# Designing a nanobody against Immunity protein 26

The target is Immunity protein 26: MHTTNYYNTFIEVSEDCPVFESEIPQQKGDNKSVALLQFEMISHNPYKYTSDEVLFNIYVLRNNLSPNQKEKEKFFSKGQACLRASPLGKRYGWGIHFDENGRMALYNLDSPEYQKLKGDISLTHLKAMRNKRR

The starting nanobody, numbered sequentially along its chain: QVQLQESGGGLVQAGGSLRLSCAASGSTFSNNFAGWYRQAPGKQREFVAISYRTSTNYAGSVKGRFTISRDNAKNTVYLQMNSLEPEDTAVYYCNVFLGLNAYWGQGTQVTVSA

Predicted starting complex, target first:
């Protein structure tokens, strides 16, 4: 079974993040984007959910699924895109801190808290995936 | 421990309306996913509607006729069912989703007569 969880980790914004302060993802059309749903679930529930929990709940919502054991096993039977790939860190300027239990919270790029976490040598440090190269 | 209690089911003629309620104890609908599902005799339980905060989604067969809503102060989720059809006949279940775990009520019967 695969997992998307990180532990004691700070995912910094991408190398090519286009903003200097965080932005809330905008809704496209009639339905909320995956990025907006990730933002809402994480920002309103700091240190409550792991990455696996957030990604599975959004998968259930967007695909009109019954949240049962069969669907959970199907979802985790293959590798899923992790939060390094999320627009939250790639484009919208949100750092993501994962605690020792893999529970996460968002931090605004231009906040003192972001800088404290960025400088914390006890954490694993990753960057969100770049938006583009070539 | 999470407990869910559905109510509001009954017999209604085609074209009619019903409002289902689901009250929760031991947890809250606030900031959690809440949903309605249904199971007709001999069929698997199927998705009807789901809500997270202001986001909602509906099965295609009920879109435009059913509305999920919530009253967080009463810790209750509702399903307003309009323009009911005989194929809407089923036991309706509510759930709440806590991380990777779903908790289900016991169900309420809805019967739509021609």
């Amino acid at each position: 079974m695969h997992t998307t969880n990180y532990y004691n980790t700070f995912i910094e914004v991408s190398e090519d993040c286009p903003v200097f302060e965080s932005e809330i993802p905008q809704q496209k059309g009639d339905n909320k984007s995956v990025a907006l749903l990730q933002f809402e679930m994480i920002s309103h529930n700091p240190y409550k959910y792991t990455s696996d929990e957030v990604l599975f709940n959004i998968y259930v919502l967007r695909n009109n699924l019954s949240p049962n054991q069969k669907e959970k096993e199907k979802f985790f039977s293959k590798g899923q895109a992790c939060l390094r790939a999320s627009p939250l860190g790639k484009r919208y300027g949100w750092g993501i801190h994962f605690d020792e239990n893999g529970r996460m919270a968002l931090y605004n790029l231009d906040s003192p808290e972001y800088q404290k976490l960025k400088g914390d040598i006890s954490l694993t440090h990753l960057k969100a995936m770049r938006n583009k190269r070539r | 421990q999470v407990q869910l209690q559905e109510s509001g089911g009954g017999l209604v003629q085609a074209g009619g309306s019903l409002r289902l309620s689901c009250a929760a104890s031991g947890s809250t609908f606030s900031n959690n996913f809440a949903g309605w599902y249904r199971q007709a005799p001999g069929k698997q339980r199927e998705f009807v509607a789901i809500s997270y905060r202001t986001s909602t989604n509906y099965a295609g067969s009920v879109k435009g006729r059913f509305t999920i809503s919530r009253d967080n102060a009463k810790n209750t989720v509702y399903l307003q069912m309009n323009s009911l059809e005989p194929e809407d006949t089923a036991v309706y279940y509510c759930n709440v989703f806590l991380g990777l775990n779903a908790y289900w009520g016991q169900g309420t019967q809805v019967t739509v007569s021609a």

All structures and binding effects here are computed, not measured, and may be mistaken.

## CDR1 and CDR3 at the target's helices

Q: Up, down or flat: where does predicted binding go with the binder replacements Phe33→Pro and Gly99→Pro?

A: Far down. Phe33, in CDR1, rests against the target's Met41, Asn57 and Leu61, while the backbone of Gly99, in CDR3, hydrogen-bonds to target Asn57. The variant cannot be placed reliably. Proline restricts the backbone and lacks an amide hydrogen, so either replacement could be responsible.

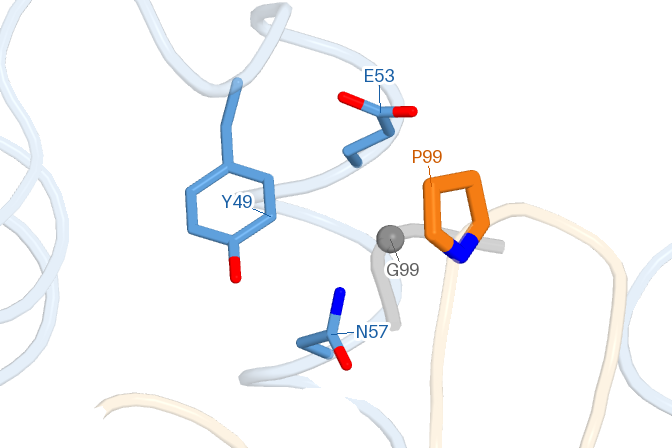
Gly99→Pro overlaid on the earlier pose near target Tyr49, Glu53 and Asn57, with the old side chain gray, the new one orange and target residues blue. The close-ups each come from a single predicted structure, whose polar contacts are dashed; the text follows the consensus of the predictions, so the two can differ.

Q: Is the predicted effect of Leu100→Arg on affinity positive, negative or null?

A: Strongly negative. Leu100, in CDR3, nestles among the target's Glu53, Phe56, Lys72 and Phe76, and its backbone hydrogen-bonds to Lys72. With arginine, no dependable pose emerges. A positive charge probably suits the aromatic rings and lysine poorly, despite the nearby glutamate.

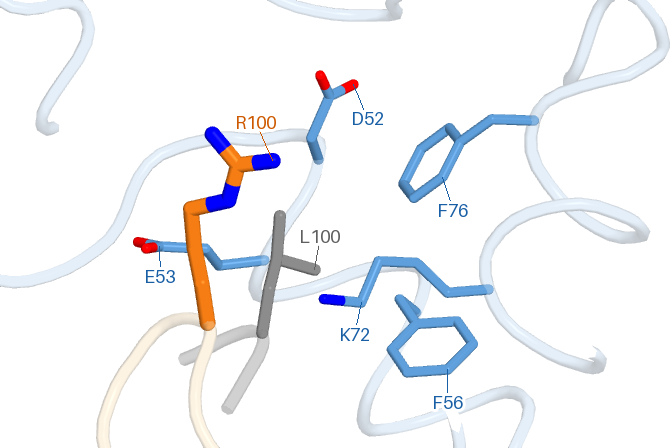
Leu100→Arg overlaid on the earlier pose among target Asp52, Glu53, Phe56, Lys72 and Phe76.

Q: With Tyr52→Ser and Leu100→Pro, is the nanobody predicted to be a poorer binder than the working design?

A: Yes, much poorer. Tyr52, in CDR2, lies against target Met41 and hydrogen-bonds to target Asn45. Serine has far less reach, and proline at 100 shortens and stiffens another contact point. The pose becomes uncertain, and the two effects cannot be separated.

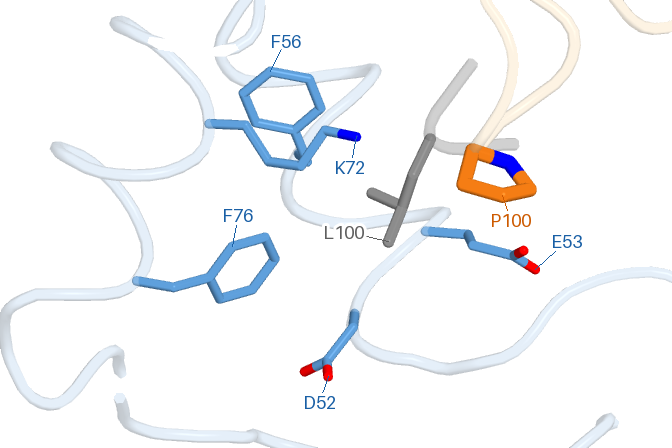
Leu100→Pro overlaid on the earlier pose near target Glu53, Phe56, Lys72 and Phe76.

## CDR2 and the polar rim

Q: Might Tyr52→Glu with Asn57→Pro make this a weaker binder in the prediction?

A: Yes, far weaker, with no credible pose. The binder's Asn57, in CDR2, hydrogen-bonds to target Asn64 and the backbone of target Leu61, which proline's side chain cannot do. Glutamate, meanwhile, swaps the ring beside target Met41 for a charge. Either could be costly.

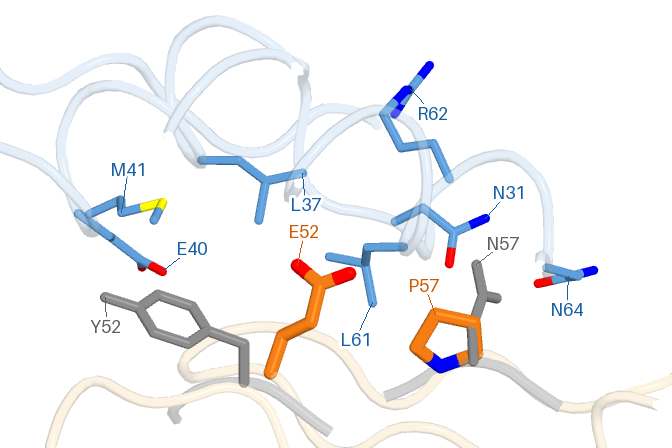
Tyr52→Glu and Asn57→Pro overlaid on the earlier pose near target Glu40, Met41, Leu61 and Asn64.

Q: What is Ser55→Arg expected to do to binding?

A: It weakens predicted binding sharply. Ser55, in CDR2, touches and hydrogen-bonds to the target's Lys32. The arginine variant has no trustworthy placement, plausibly because it brings bulk and positive charge up against that lysine.

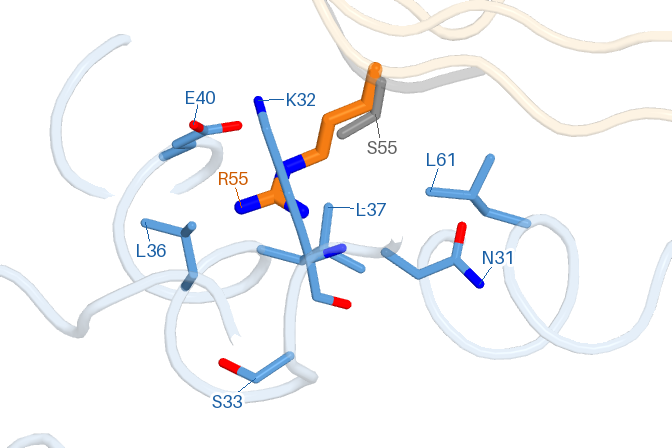
Ser55→Arg overlaid on the earlier pose near target Lys32, Leu36, Leu37 and Glu40.

Q: Tell me whether Asn31→Tyr affects modelled binding.

A: It seems to: modelled binding weakens. The binder's Asn31, in CDR1, only grazes the target's His44, Asn45 and Tyr49, yet tyrosine leaves the pose in doubt. Such light contacts do not explain the loss, and the starting sequence remains the working design.

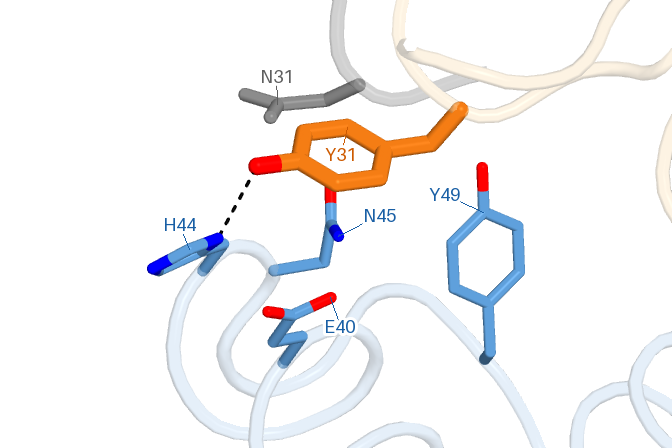
Asn31→Tyr beside target Glu40, His44, Asn45 and Tyr49.

## CDR3 and the patch around target Phe56

Q: Does Leu100→Phe send predicted binding up, down or leave it flat?

A: Far up. Phenylalanine keeps leucine's packing against the target's Glu53, Phe56, Lys72 and Phe76, and also reaches Asp52. The broader ring probably fills this partly aromatic site more completely.

The gain comes even though the backbone hydrogen bond to Lys72 disappears. Binder Asn32 and Tyr52 also lose their bonds to target Tyr49 and Asn45, respectively, and Ser55 stops packing against target Lys32. Phe100 joins the working design.

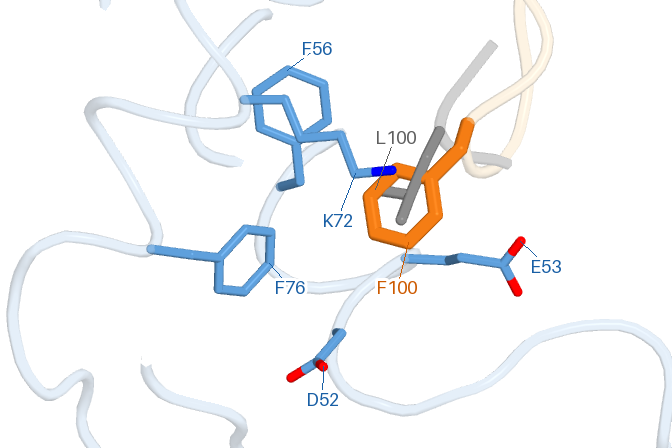
Leu100→Phe among target Asp52, Glu53, Phe56, Lys72 and Phe76.

Q: Is the computed effect of Tyr52→Ala with Phe97→Tyr positive, negative or null?

A: Strongly negative. Ala52 makes no lasting contact where tyrosine covered target Met41. In CDR3, Phe97 lies against the target's Asn57, Val60 and Pro67, and tyrosine trades Val60 for Phe56.

Binder Thr54 gains hydrogen bonds to target Lys32 and Glu40, and Ser55 packs against Lys32 again, but binder Asn57 loses its bond to the target's Leu61 backbone. Lost packing at 52 or a hydroxyl in nonpolar surroundings at 97 could each contribute.

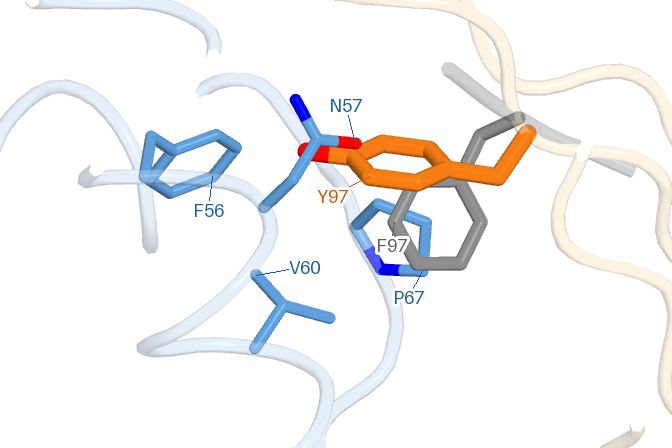
Phe97→Tyr near target Phe56, Asn57, Val60 and Pro67.

## From target Glu40 to Leu61

Q: Is the Arg53→Glu variant predicted to be a poorer binder than the working design?

A: No, about equivalent. Arg53, in CDR2, packs against the target's Glu40 and His44, forming a salt bridge with the first and a hydrogen bond with the second. Glutamate keeps the His44 bond but puts like charges together at Glu40, while binder Asn32 regains its bond to target Tyr49. The salt bridge apparently contributes little overall. Arg53 stays.

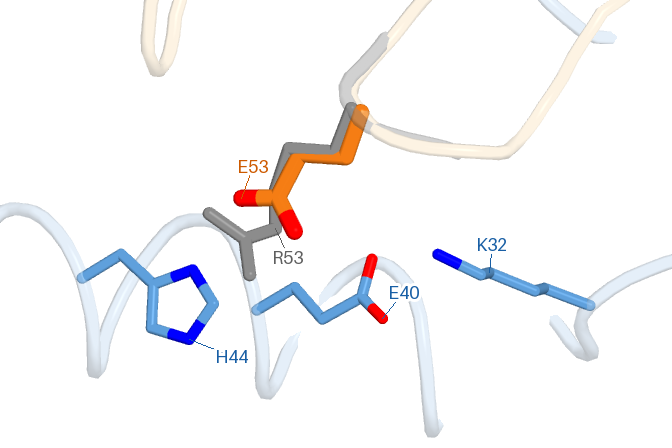
Arg53→Glu near target Lys32, Glu40 and His44.

Q: Could you tell me if Gly99→Asn makes for a weaker binder in the model?

A: Yes, much weaker, and its placement is unreliable. Glycine bonds to target Asn57 through its backbone, which asparagine could in principle also do. The loop may therefore need glycine's small size or unusual backbone freedom, which would also fit the earlier proline variant.

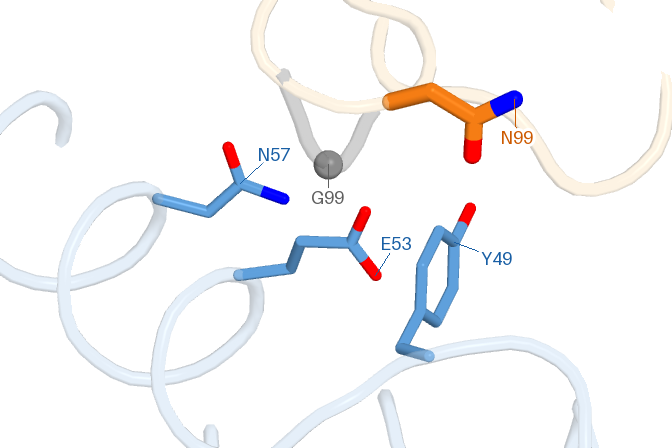
Gly99→Asn beside target Tyr49, Glu53 and Asn57.

Q: What do Phe33→Gly and Tyr52→Glu do to predicted binding?

A: They weaken it greatly. Both original rings lean on target Met41, and Phe33 also covers target Asn57 and Leu61. Without them, no convincing pose is found. Stripping nonpolar cover from this helical face is a likely cause, though neither replacement is tested alone.

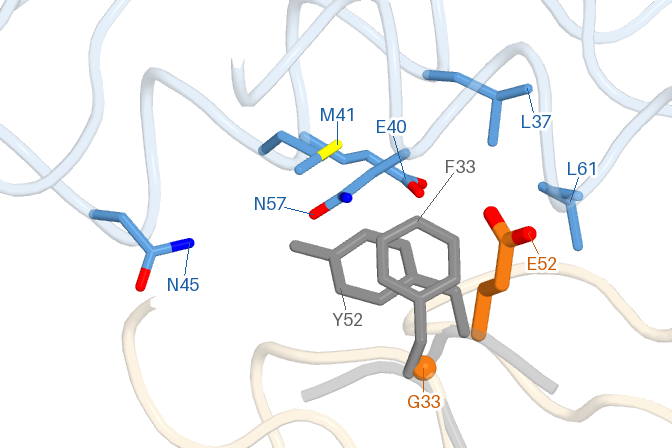
Phe33→Gly and Tyr52→Glu overlaid on the earlier pose near target Met41, Asn45, Asn57 and Leu61.

Q: Tell me whether Phe33→Leu with Leu98→Met affects computed binding.

A: It seems to: computed binding improves. Leu33 keeps the target's Asn57 and Leu61 but exchanges Met41 for Val60. In CDR3, Leu98 presses against target Tyr49, whereas methionine only brushes Tyr49 and Lys48.

Elsewhere, binder Tyr52 reaches target Leu61 and binder Asn32 bonds to Tyr49 again, while binder Tyr37 loses its packing against target Leu65 and Arg53 its bond to target His44. Leucine may fit the aliphatic patch more comfortably, but the credit belongs to the pair. Both enter the working design.

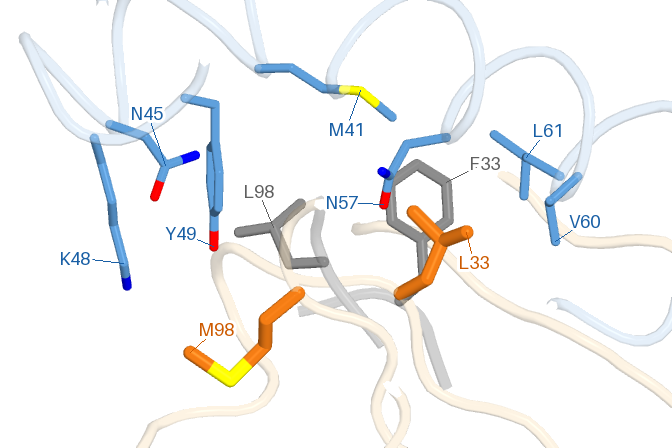
Phe33→Leu and Leu98→Met near target Met41, Tyr49, Asn57, Val60 and Leu61.

Q: Up, down or flat: how does predicted binding respond to Leu33→Glu with Tyr58→Glu?

A: Far down, with no reliable pose. Leu33 sits against the target's Asn57, Val60 and Leu61, while Tyr58, in CDR2, merely skims target Asn64. Burying a charge at 33 looks the likelier problem, though the trial cannot isolate it.

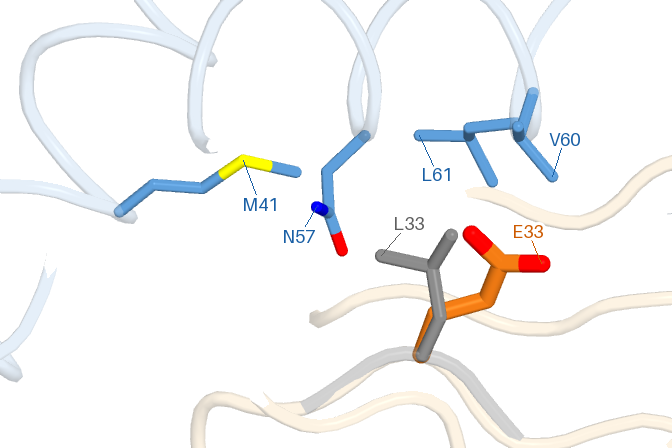
Leu33→Glu overlaid on the earlier pose near target Met41, Asn57, Val60 and Leu61.

Q: In the current working design, is the predicted effect of Arg53→Glu positive, negative or null?

A: Essentially null again. Arg53 here packs against target Glu40 and His44 and forms the Glu40 salt bridge, but also lies near the like-charged target Lys32. Glutamate gives all this up for a hydrogen bond to His44, and binder Tyr37 regains its packing against target Leu65. With both charges nearby on the target, gains and losses may cancel. Arg53 is retained.

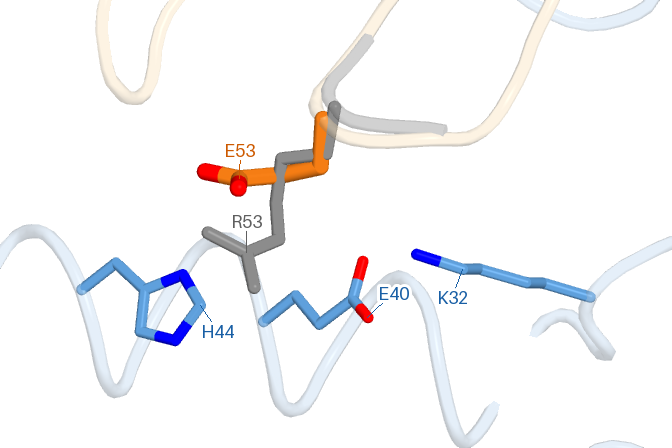
Arg53→Glu beside target Lys32, Glu40 and His44.

## CDR3 between target Tyr49 and Phe76

Q: Is the variant with Met98→Val and Phe100→Asn expected to be a poorer binder than the working design?

A: Yes, far poorer. Val98 loses methionine's faint touch on target Lys48 and Tyr49. Asn100 still meets the target's Glu53, Phe56 and Lys72, but no longer Asp52 or Phe76.

Restored contacts from binder Tyr37, Arg53 and Ala102, to target Leu65, His44 and Pro67 respectively, do not compensate. The smaller, polar residue at 100 is the likelier cause, given the gain with phenylalanine alone, but valine may contribute.

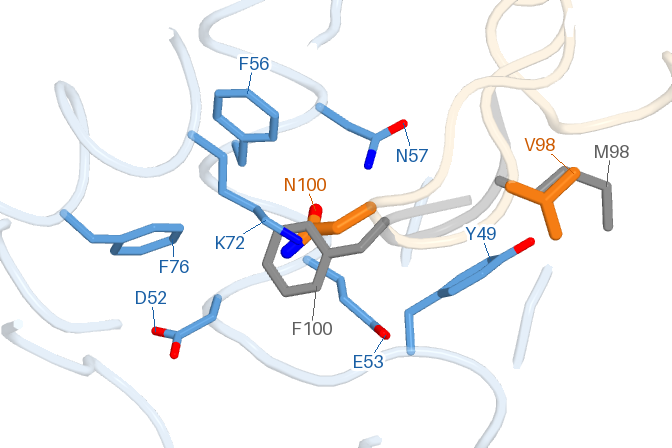
Phe100→Asn and Met98→Val near target Tyr49, Asp52, Phe56, Lys72 and Phe76.

Q: I wonder, does Phe97→Leu make this a weaker binder in the prediction?

A: Not weaker; stronger, in fact. Leucine touches the same target residues as phenylalanine now does: Phe56, Asn57, Val60 and Pro67. The differences lie elsewhere, as binder Asn95 meets Pro67, Tyr37 packs against target Leu65 again and Arg53 recovers its bond to target His44. The smaller nonpolar side chain may let its neighbors settle closer. Leu97 is carried forward.

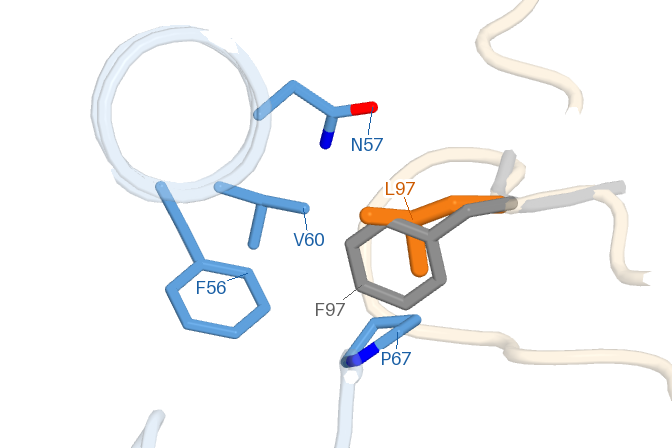
Phe97→Leu among target Phe56, Asn57, Val60 and Pro67.

## The whole interface

The best design combines Phe33→Leu, Phe97→Leu, Leu98→Met and Leu100→Phe. It is predicted to bind far better than the starting nanobody, and its interface is modelled with confidence.

Its sequence is: QVQLQESGGGLVQAGGSLRLSCAASGSTFSNNLAGWYRQAPGKQREFVAISYRTSTNYAGSVKGRFTISRDNAKNTVYLQMNSLEPEDTAVYYCNVLMGFNAYWGQGTQVTVSA

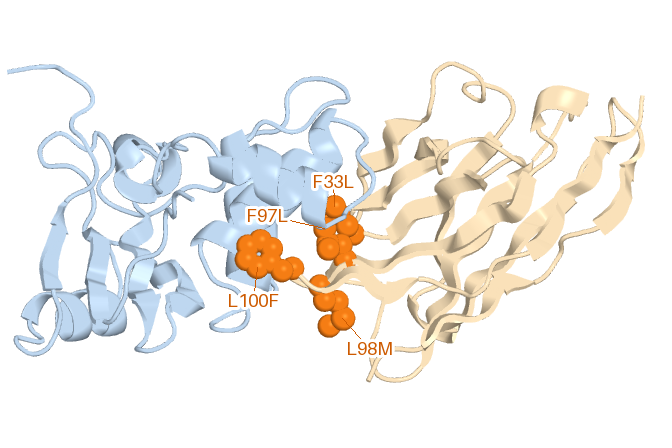
The final complex, with the target pale blue, the binder pale orange and side chains that differ from the start as orange spheres.

The predictions favor well-fitted nonpolar side chains against this target's helices. Binder position 100 prefers an aromatic ring beside target Phe56 and Phe76. Around target Val60, leucine beats phenylalanine at binder position 97, and it suits position 33 when paired with Met98. They also favor keeping Gly99 for its backbone bond to target Asn57, and Tyr52 over target Met41, although Tyr52 is only ever replaced alongside another residue.

At the edges, binder Asn57 hydrogen-bonds to target Leu61 and Asn64, while framework Tyr37 and Trp104 rest against target Pro67. Binder position 53 accepts either arginine or glutamate. The predictions argue against arginine at binder positions 55 and 100, tyrosine at 31 and asparagine at 99. More tentatively, since the evidence comes from paired replacements, they discourage proline in the contact loops and tiny or charged residues at 33 and 52.